The target is the nucleoporin Nup133/Nup155-like C-terminal domain-containing protein from Amphimedon queenslandica.

Target sequence: MRERLIQIQSPFVEDFLKYTATLQQDNTPLLDILWRYYERNKNYIAAARILDQLARKESVELTLSRRLEYISRAVMCAKSCGSVSSVSGEGEFLHELEEKMEVARIQLSILQGIQSLHHSQHTQQAITELNSKLMDVSQLYGDFADPFNLSECKLSIVHCAGHFDVTLIESLWSEIIEQELQSTLGNDRDTRMQSMRDRLLRLGKLYSRNDSYFPT

Starting minibinder: SSDDDKLEKFAKEAKKAFKKFIKILEDGGDSDDELEKFIRSLIKKLEKYIEIVDDSDSDNEKKKQIKRFLKTIIVIAKAFLKFIKENRKN

A model of the two together, with the target as the first chain:
């Protein structure tokens, strides 16, 4: 049934899917059909909008990884249409999707950081909340990264938001160094040094890739 | 304007300094003493670049961006020096 509906190129199928989706309380399966219908029919912007809607749904049944799959596919769809610059608003929509994807990747890093902590009712509640919807950088910092002491995640948020507070950044780096010293305690000096080099290299590459500090 | 040319030159030097720092992190072959000496020299050079940027009459937004980048490199380099020093004690 699903595959046959996607292959039919008729306005009736589109109207049927849209109407049916408004009637169901859990319309995720129908929205999955609808964006595939649009993609199959090369209506990439419409597909991207449905994918964005799926990523943003507040739901206990969607994981954050699934939301990232939806938003990543939405970016791909929007790029597939974007060769026609004469359509007003499509470039702005693509930029909005790319920004959402960046924030969602930070949200995933926070989720993974919390999952690696000691299991507790507090961490389980946070994991549930982080899977339930896409969040903004303010909520991610104040409700998750800071309370759980995820210094690298806090640094990523500061970079993403464009807030350049030298005192805060220095404090975050001091936290990262202390965490590395404590986590590698008991290893030999060369192993500890290599661990720190690898961590600095990863973080440095992240900043250089997204660096607006170099005006061209 | 000539101020824009100076600012672009400083931006290129800052980018070169960062690439050199990344390469040092990647290569991993130096002794702790040689690495510390190099990092201290890099910090001193970057602090000098900030002084030069501050004296420039260039575009305030580009000047602000270059200073932020240079200060970020210095913060990271100083943090690494702290790690080297503490790691040596153990």
């Amino acid at each position: 049934m699903r595959e046959r509906l996607i292959q039919i190129q008729s306005p009736f199928v589109e109207d049927f899917l849209k109407y049916t989706a408004t009637l169901q309380q859990d319309n995720t399966p129908l929205l999955d059909i609808l964006w595939r219908y649009y993609e199959r029919n090369k209506n990439y912007i419409a597909a991207a909008r449905i994918l964005d809607q799926l990523a943003r749904k507040e739901s206990v049944e969607l994981t954050l990884s699934r939301r990232l799959e939806y938003i990543s596919r939405a970016v791909m769809c929007a790029k597939s249409c974007g060769s026609v610059s004469s359509v007003s608003g499509e470039g702005e929509f693509l930029h909005e999707l790319e920004e959402k994807m960046e924030v969602a990747r930070i949200q995933l890093s926070i989720l993974q950081g919390i999952q690696s902590l000691h299991h507790s009712q507090h961490t389980q509640q946070a994991i549930t909340e982080l899977n339930s919807k896409l969040m903004d950088v303010s909520q991610l910092y104040g409700d998750f990264a800071d309370p759980f002491n995820l210094s690298e995640c806090k640094l990523s948020i500061v970079h993403c938001a464009g807030h350049f507070d030298v005192t805060l950044i220095e404090s975050l780096w001091s936290e990262i160094i202390e965490q590395e010293l404590q986590s590698t305690l008991g290893n030999d000096r060369d192993t500890r040094m290599q661990s720190m080099r690898d961590r600095l290299l990863r973080l440095g590459k992240l900043y250089s890739r997204n660096d607006s500090y170099f005006p061209t | 304007s000539s101020d824009d040319d100076k600012l672009e030159k400083f931006a290129k030097e800052a980018k070169k300094a960062f690439k050199k720092f990344i390469k040092i992190l990647e290569d991993g072959g130096d002794s702790d003493d040689e690495l510390e000496k190099f990092i201290r020299s890099l910090i001193k050079k970057l602090e000098k670049y900030i002084e030069i940027v501050d004296d420039s009459d260039s575009d305030n937004e580009k000047k602000k961006q270059i200073k932020r980048f240079l200060k970020t490199i210095i913060v990271i380099a100083k943090a690494f020096l702290k790690f080297i020093k503490e790691n040596r004690k153990n």

Every structure and binding outcome here is predicted by computation, and none has been measured.

The first step makes Arg68Glu + Thr72Phe in the binder's third helix, where Arg68 rests against target Phe164 and Thr72 just grazes it. The variant scores below the starting design and is set aside. It has no reliable placement on the target, so contacts cannot tell us which substitution is responsible.

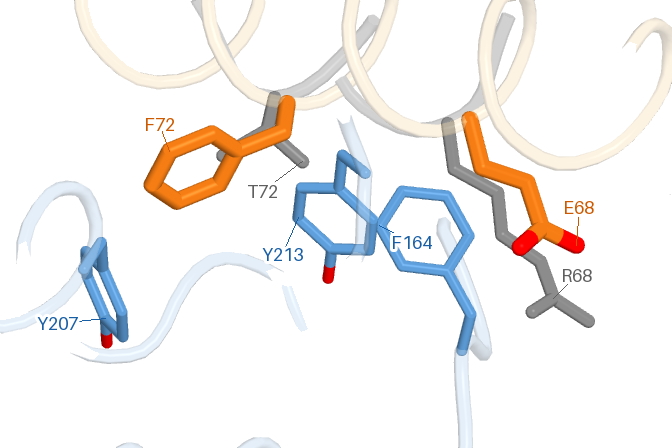
Arg68Glu + Thr72Phe overlaid on the earlier pose, with old side chains gray, new ones orange, and target Phe164, Tyr207 and Tyr213 blue. These views use one predicted model apiece and draw its polar contacts as dashes; some don't hold up in repeat predictions, and the text doesn't count them.

Next comes Phe18Tyr + Thr72Phe, pairing the same threonine replacement with a change in the first helix, where Phe18 touches target Ser208. This version is predicted to bind more tightly and becomes the working design. Tyr18 now meets target Phe214, Phe72 lies against target Tyr207, Tyr213 and Phe214, and binder Gln65 gains a hydrogen bond to the backbone of target Ser212. These aromatic loop residues plausibly suit a ring better than a small threonine, though the credit belongs to the pair.

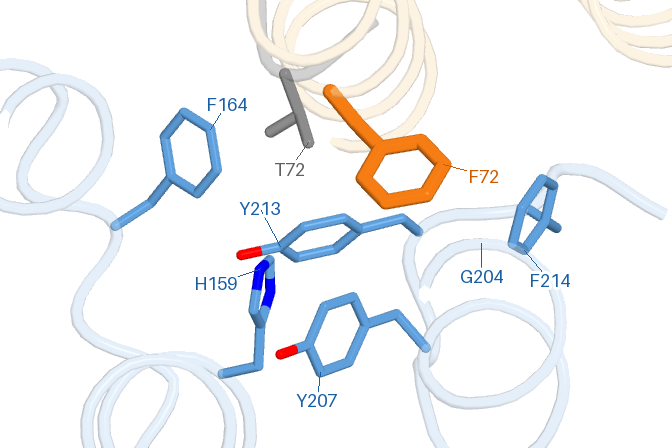
Thr72Phe among target Phe164, Tyr207, Tyr213 and Phe214.

Phe69Ile + Phe72His alters two binder rings that share target Tyr213 and Phe214. The predicted effect is negative. Ile69 still reaches both, but His72 leaves them for target His159 and Phe164, and the first helix loses its hold on target Pro215. A smaller aliphatic group and a more polar ring probably cover this loop less well.

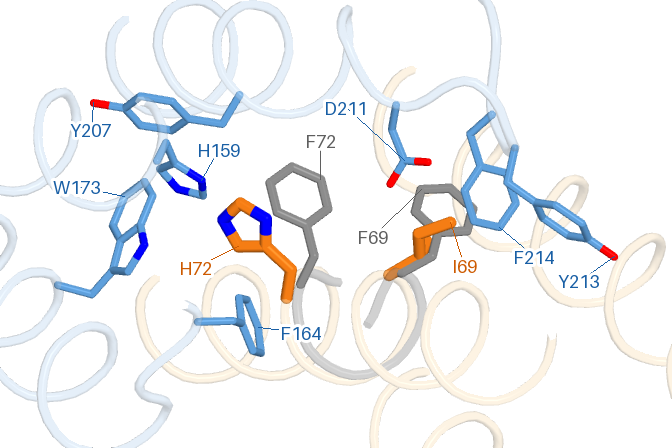
Phe69Ile + Phe72His with target His159, Phe164, Tyr213 and Phe214.

Phe72Tyr + Phe83Tyr adds a hydroxyl to each of two binder rings. Phe72 faces the target's aromatic loop, while Phe83, further along the third helix, sits among target Ile177, Glu180, Leu181, Arg192, Met193 and Met196. The result scores far below the working design. Tyr83 keeps its neighbors and even hydrogen bonds to the Arg192 backbone, whereas Tyr72 gives up target Tyr207, Tyr213 and Phe214. That loss, or the cost of burying a hydroxyl, may outweigh the new bond.

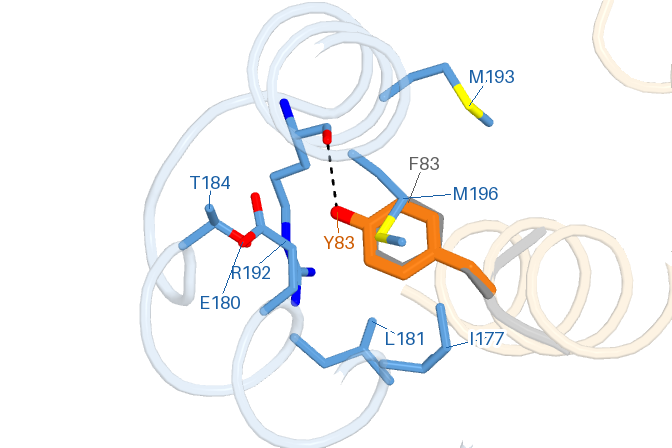
Phe83Tyr surrounded by target Ile177, Leu181, Arg192 and Met196.

In Leu25Glu + Ile76Phe, the binder trades a first-helix leucine touching target Leu200 and Leu201, and a third-helix isoleucine touching target Trp173. This is expected to hurt badly, and no dependable complex emerges. A carboxylate against two leucines is a likely liability, although the bulkier ring could contribute too.

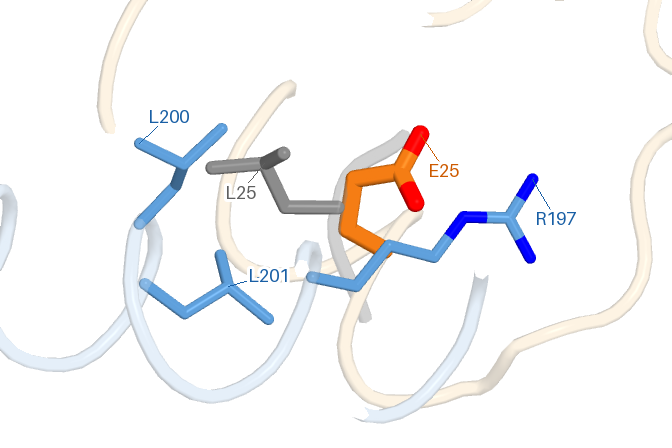
Leu25Glu beside target Arg197, Leu200 and Leu201.

Arg68Glu + Phe80Gly follows. In the working design Arg68 leans on target Tyr213, and Phe80 covers target Met193, Met196, Arg197 and Leu200. The variant is expected to be a much weaker binder, and its position is uncertain. Glycine removes a large hydrophobic surface and tends to destabilize helices, which may compound any cost of the charge reversal.

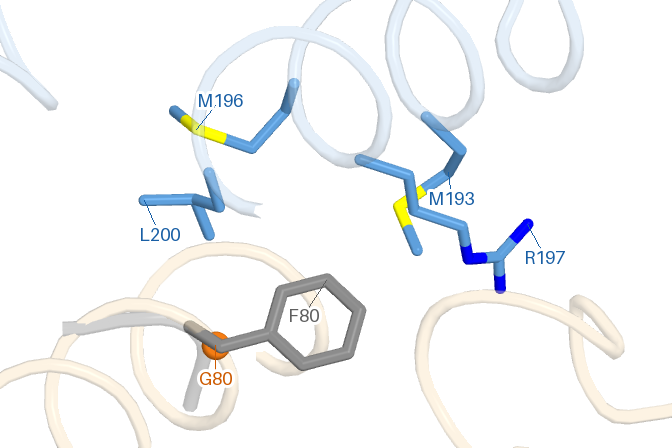
Phe80Gly opposite target Met193, Met196, Arg197 and Leu200.

Tyr18Phe + Phe69Tyr takes a hydroxyl from one binder ring and adds one to another, both in contact with target Phe214. The predicted effect is strongly negative. With no trustworthy arrangement to inspect, we can only suspect that the placement of polar groups around Phe214 matters.

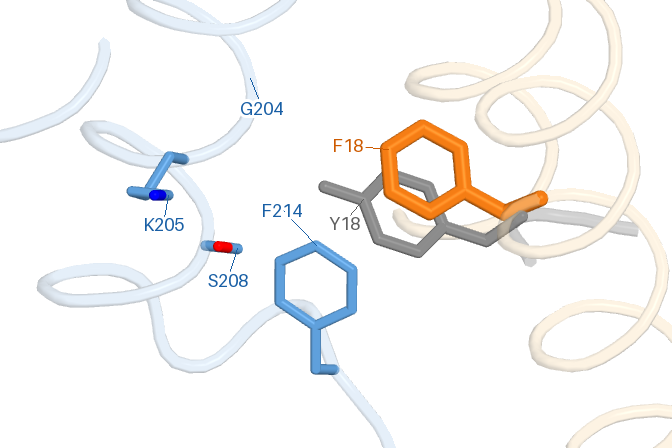
Tyr18Phe overlaid on the earlier pose, near target Ser208 and Phe214.

Ile76Arg + Asn87Met changes the isoleucine against target Trp173 and an asparagine near the binder's C terminus that only brushes target Leu181, Arg189, Arg192 and Met193. The pair scores above the working design, and both are carried forward. Arg76 keeps Trp173 and hydrogen bonds to the backbone of target Leu200, while Met87 settles against Arg189, Arg192 and Met193. Some first-helix contacts with target Pro215 go. Arginine's long stem can probably stand in for isoleucine while its tip finds a polar partner, and methionine offers more nonpolar surface than asparagine.

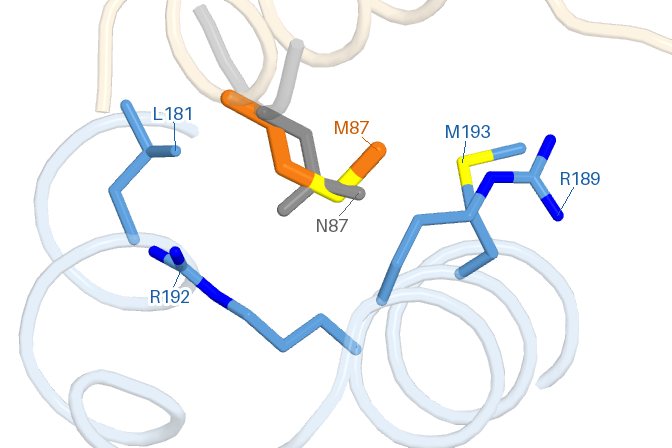
Asn87Met with target Leu181, Arg189, Arg192 and Met193.

The next step is Lys82Glu + Glu86Ser. Lys82 hydrogen bonds to target Ser174 and lies along Ile177, and Glu86 touches target Leu181. Predicted binding is essentially unchanged, so neither is adopted. The hydrogen bond disappears but both nonpolar contacts survive, suggesting that charge is not critical here.

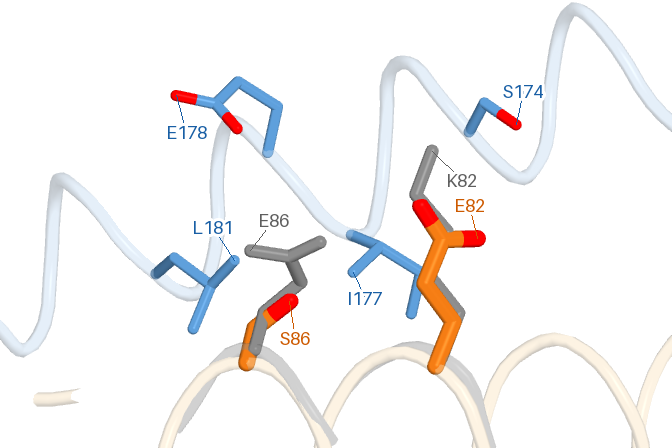
Lys82Glu + Glu86Ser alongside target Ser174, Ile177, Glu178 and Leu181.

Asp32Ser + Ile66Tyr replaces a second-helix aspartate, salt-bridged to target Arg189, and a third-helix isoleucine against target Tyr213. This variant is predicted to bind more weakly. Ser32 hardly reaches Arg189, and Tyr66 meets target Pro215 instead of Tyr213. From this step alone, either loss could be the cause.

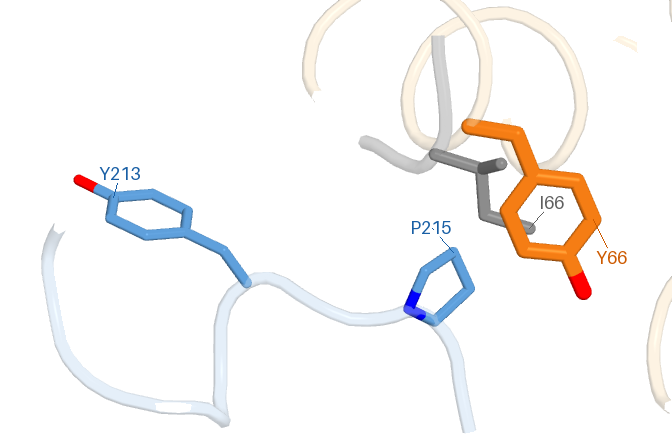
Ile66Tyr near target Tyr213 and Pro215.

Ile66Leu + Phe83Met involves the same neighbor of target Tyr213, along with the ring seated between the target helices bearing Ile177 and Met193. It scores far below the working design. Leu66 retains Tyr213, but Met83 holds only target Met193 and Met196, and binder Phe72 slips off target His159 and Phe164. A flexible methionine seems unable to bridge the two helices as the ring does.

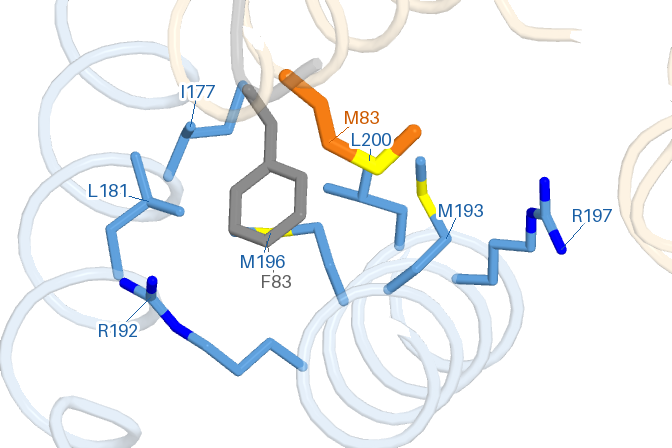
Phe83Met with target Ile177, Leu181, Met193 and Met196.

With Lys15Leu + Phe83Arg, the binder exchanges a first-helix lysine touching target Phe214, plus that same bridging ring. The combination is expected to hurt greatly, and the model cannot place it with confidence. Putting a charge into a largely hydrophobic pocket is a plausible cause, though Leu15 cannot be cleared.

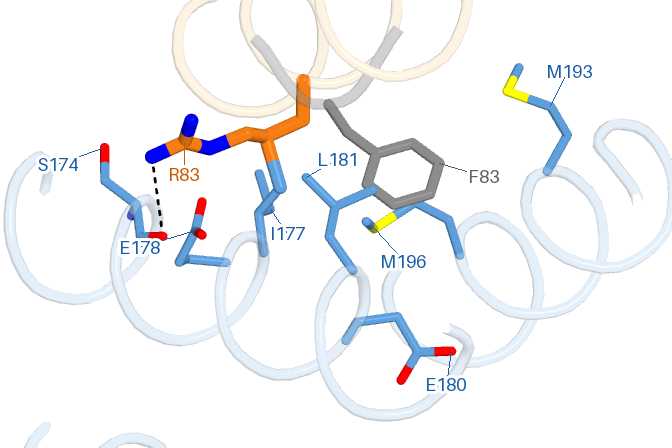
Phe83Arg near target Ile177, Glu180, Leu181 and Met196.

Lys82Leu + Phe83Leu changes adjacent binder residues, the hydrogen-bond partner of target Ser174 and the pocket's phenylalanine. Much weaker binding is predicted. Leu82 stays against target Ser174 and Ile177, but Leu83 reaches only target Met193, Met196 and Leu200, and binder Val75 and Arg76 both lose target Trp173. Hydrophobicity alone appears insufficient, since leucine, like methionine, engages just one wall of the pocket.

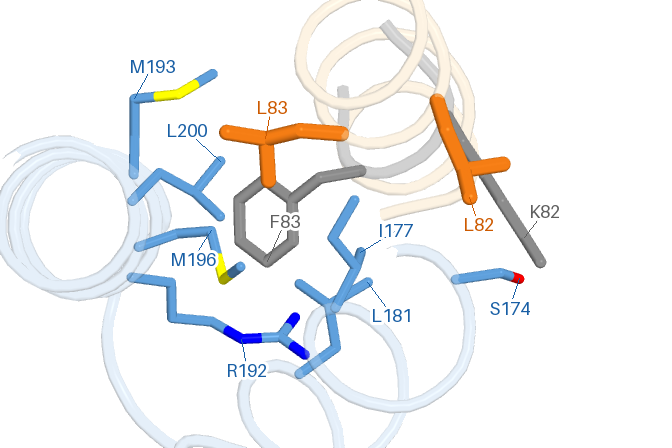
Lys82Leu + Phe83Leu with target Ser174, Ile177, Met193, Met196 and Leu200.

Asp32Ser + Lys71Gln revisits the salt bridge to target Arg189 and changes a lysine that skims target Val166. The variant scores level with the working design, which stays as it is. Ser32 now hydrogen bonds to Arg189, and Gln71 contacts target Phe164. The salt bridge therefore looks replaceable, hinting that Ile66Tyr is the costlier half of the earlier Asp32Ser pairing.

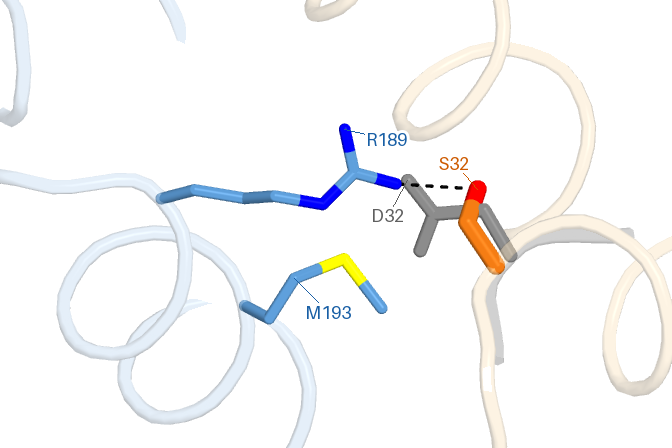
Asp32Ser beside target Arg189 and Met193.

Arg68Tyr + Arg76Phe puts rings in place of two binder arginines, one against target Phe164, the other touching target Trp173 and bonded to the Leu200 backbone. The predicted effect is negative. Tyr68 keeps Phe164 and Phe76 contacts target Trp173, Leu200 and Gly204, but the hydrogen bond is gone and binder Ala79 parts from target Ile177. The added bulk may shift the helix without repaying the lost polar contact.

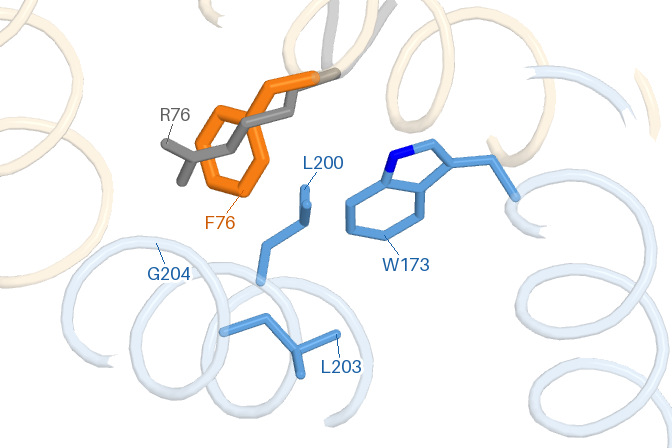
Arg76Phe among target Trp173, Leu200, Leu203 and Gly204.

Leu25Tyr + Leu35Gly replaces two binder leucines. Leu25 nestles against target Arg197, Leu200 and Leu201, while Leu35 in the second helix scarcely meets target Met193. The variant scores far below the working design, cannot be reliably placed on the target, and is dropped. Tyrosine may be too large or too polar for the site, or glycine may loosen the binder's own fold.

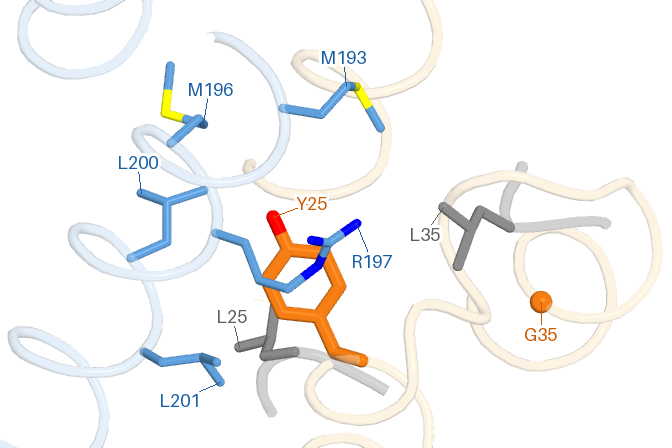
Leu25Tyr + Leu35Gly with target Met193, Arg197, Leu200 and Leu201.

Ile66Arg + Val75Ile acts on the isoleucine beside target Tyr213 and a valine lying against target Glu170 and Trp173. This is expected to be a stronger binder, and it becomes the working design. Arg66 spans target Tyr213 and Pro215, Ile75 adds target Ile169 to the valine's contacts, and binder Tyr18, Leu70 and Ile73 close around target Phe214. Both the extra carbon at position 75 and a better enclosed Phe214 could help, but their shares cannot be separated.

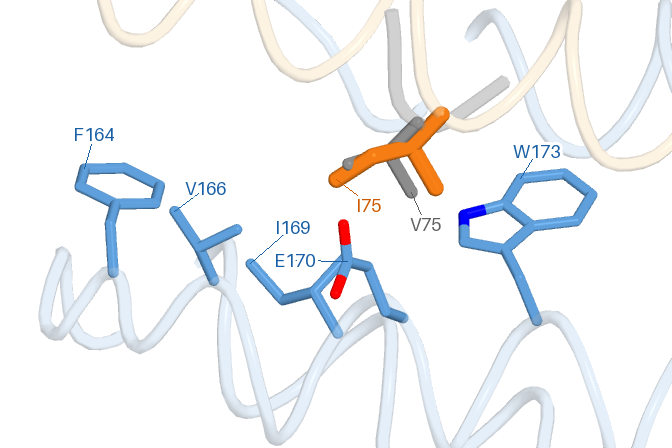
Val75Ile beside target Ile169, Glu170 and Trp173.

Arg68Gln + Phe83Arg alters the arginine resting on target Phe164 and the ring between target Ile177 and Met196. It is predicted to bind far more weakly, with no well-defined binding mode. Arg83 gives the same result alongside two different substitutions, which strengthens the inference that the pocket disfavors it despite nearby target Glu180.

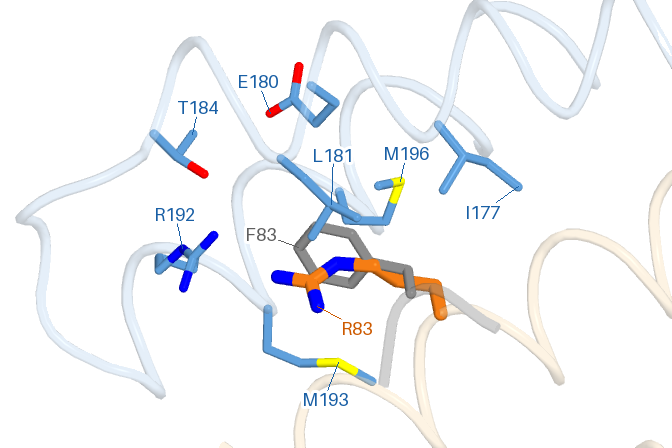
Phe83Arg with target Ile177, Glu180, Arg192 and Met196.

The best design overall carries Phe18Tyr + Ile66Arg + Thr72Phe + Val75Ile + Ile76Arg + Asn87Met. It scores far above the start, and its interface is confidently predicted.

Final sequence: SSDDDKLEKFAKEAKKAYKKFIKILEDGGDSDDELEKFIRSLIKKLEKYIEIVDDSDSDNEKKKQRKRFLKFIIIRAKAFLKFIKEMRKN

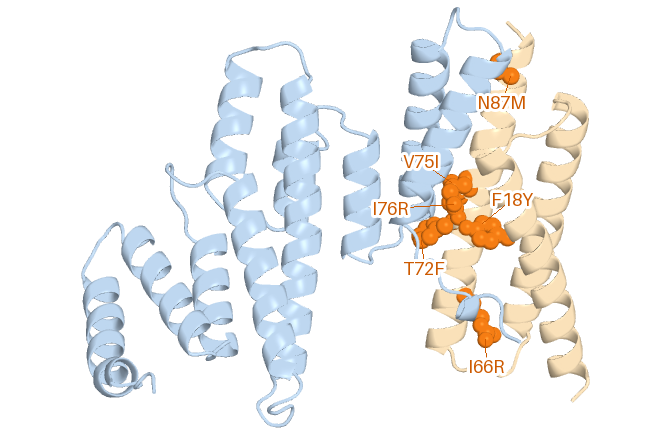
The whole final complex, with the target pale blue, the binder pale orange, and side chains that differ from the start as orange spheres.

The predictions favor a binder whose third helix lays a largely hydrophobic face along the target's helices. Binder position 83 prefers phenylalanine, bridging target Ile177 and Leu181 to Met193 and Met196; every variant with tyrosine, methionine, leucine or arginine there scores far lower. Binder Phe80, Met87 and Leu25 extend that patch. Around target Trp173, the favored combination is isoleucine at 75 and arginine at 76. At the target's aromatic loop it is binder Phe69, Phe72 and Tyr18, with Arg66 reaching across target Tyr213 and Pro215.

Binder positions 32, 71, 82 and 86 look more forgiving. Since substitutions always come in pairs, individual warnings remain inferences, but the predictions argue against polar rings at 69 or 72, phenylalanine at 76, tyrosine at 66, glutamate or tyrosine at 25, glutamate at 68, and glycine in place of large hydrophobic residues in the helices.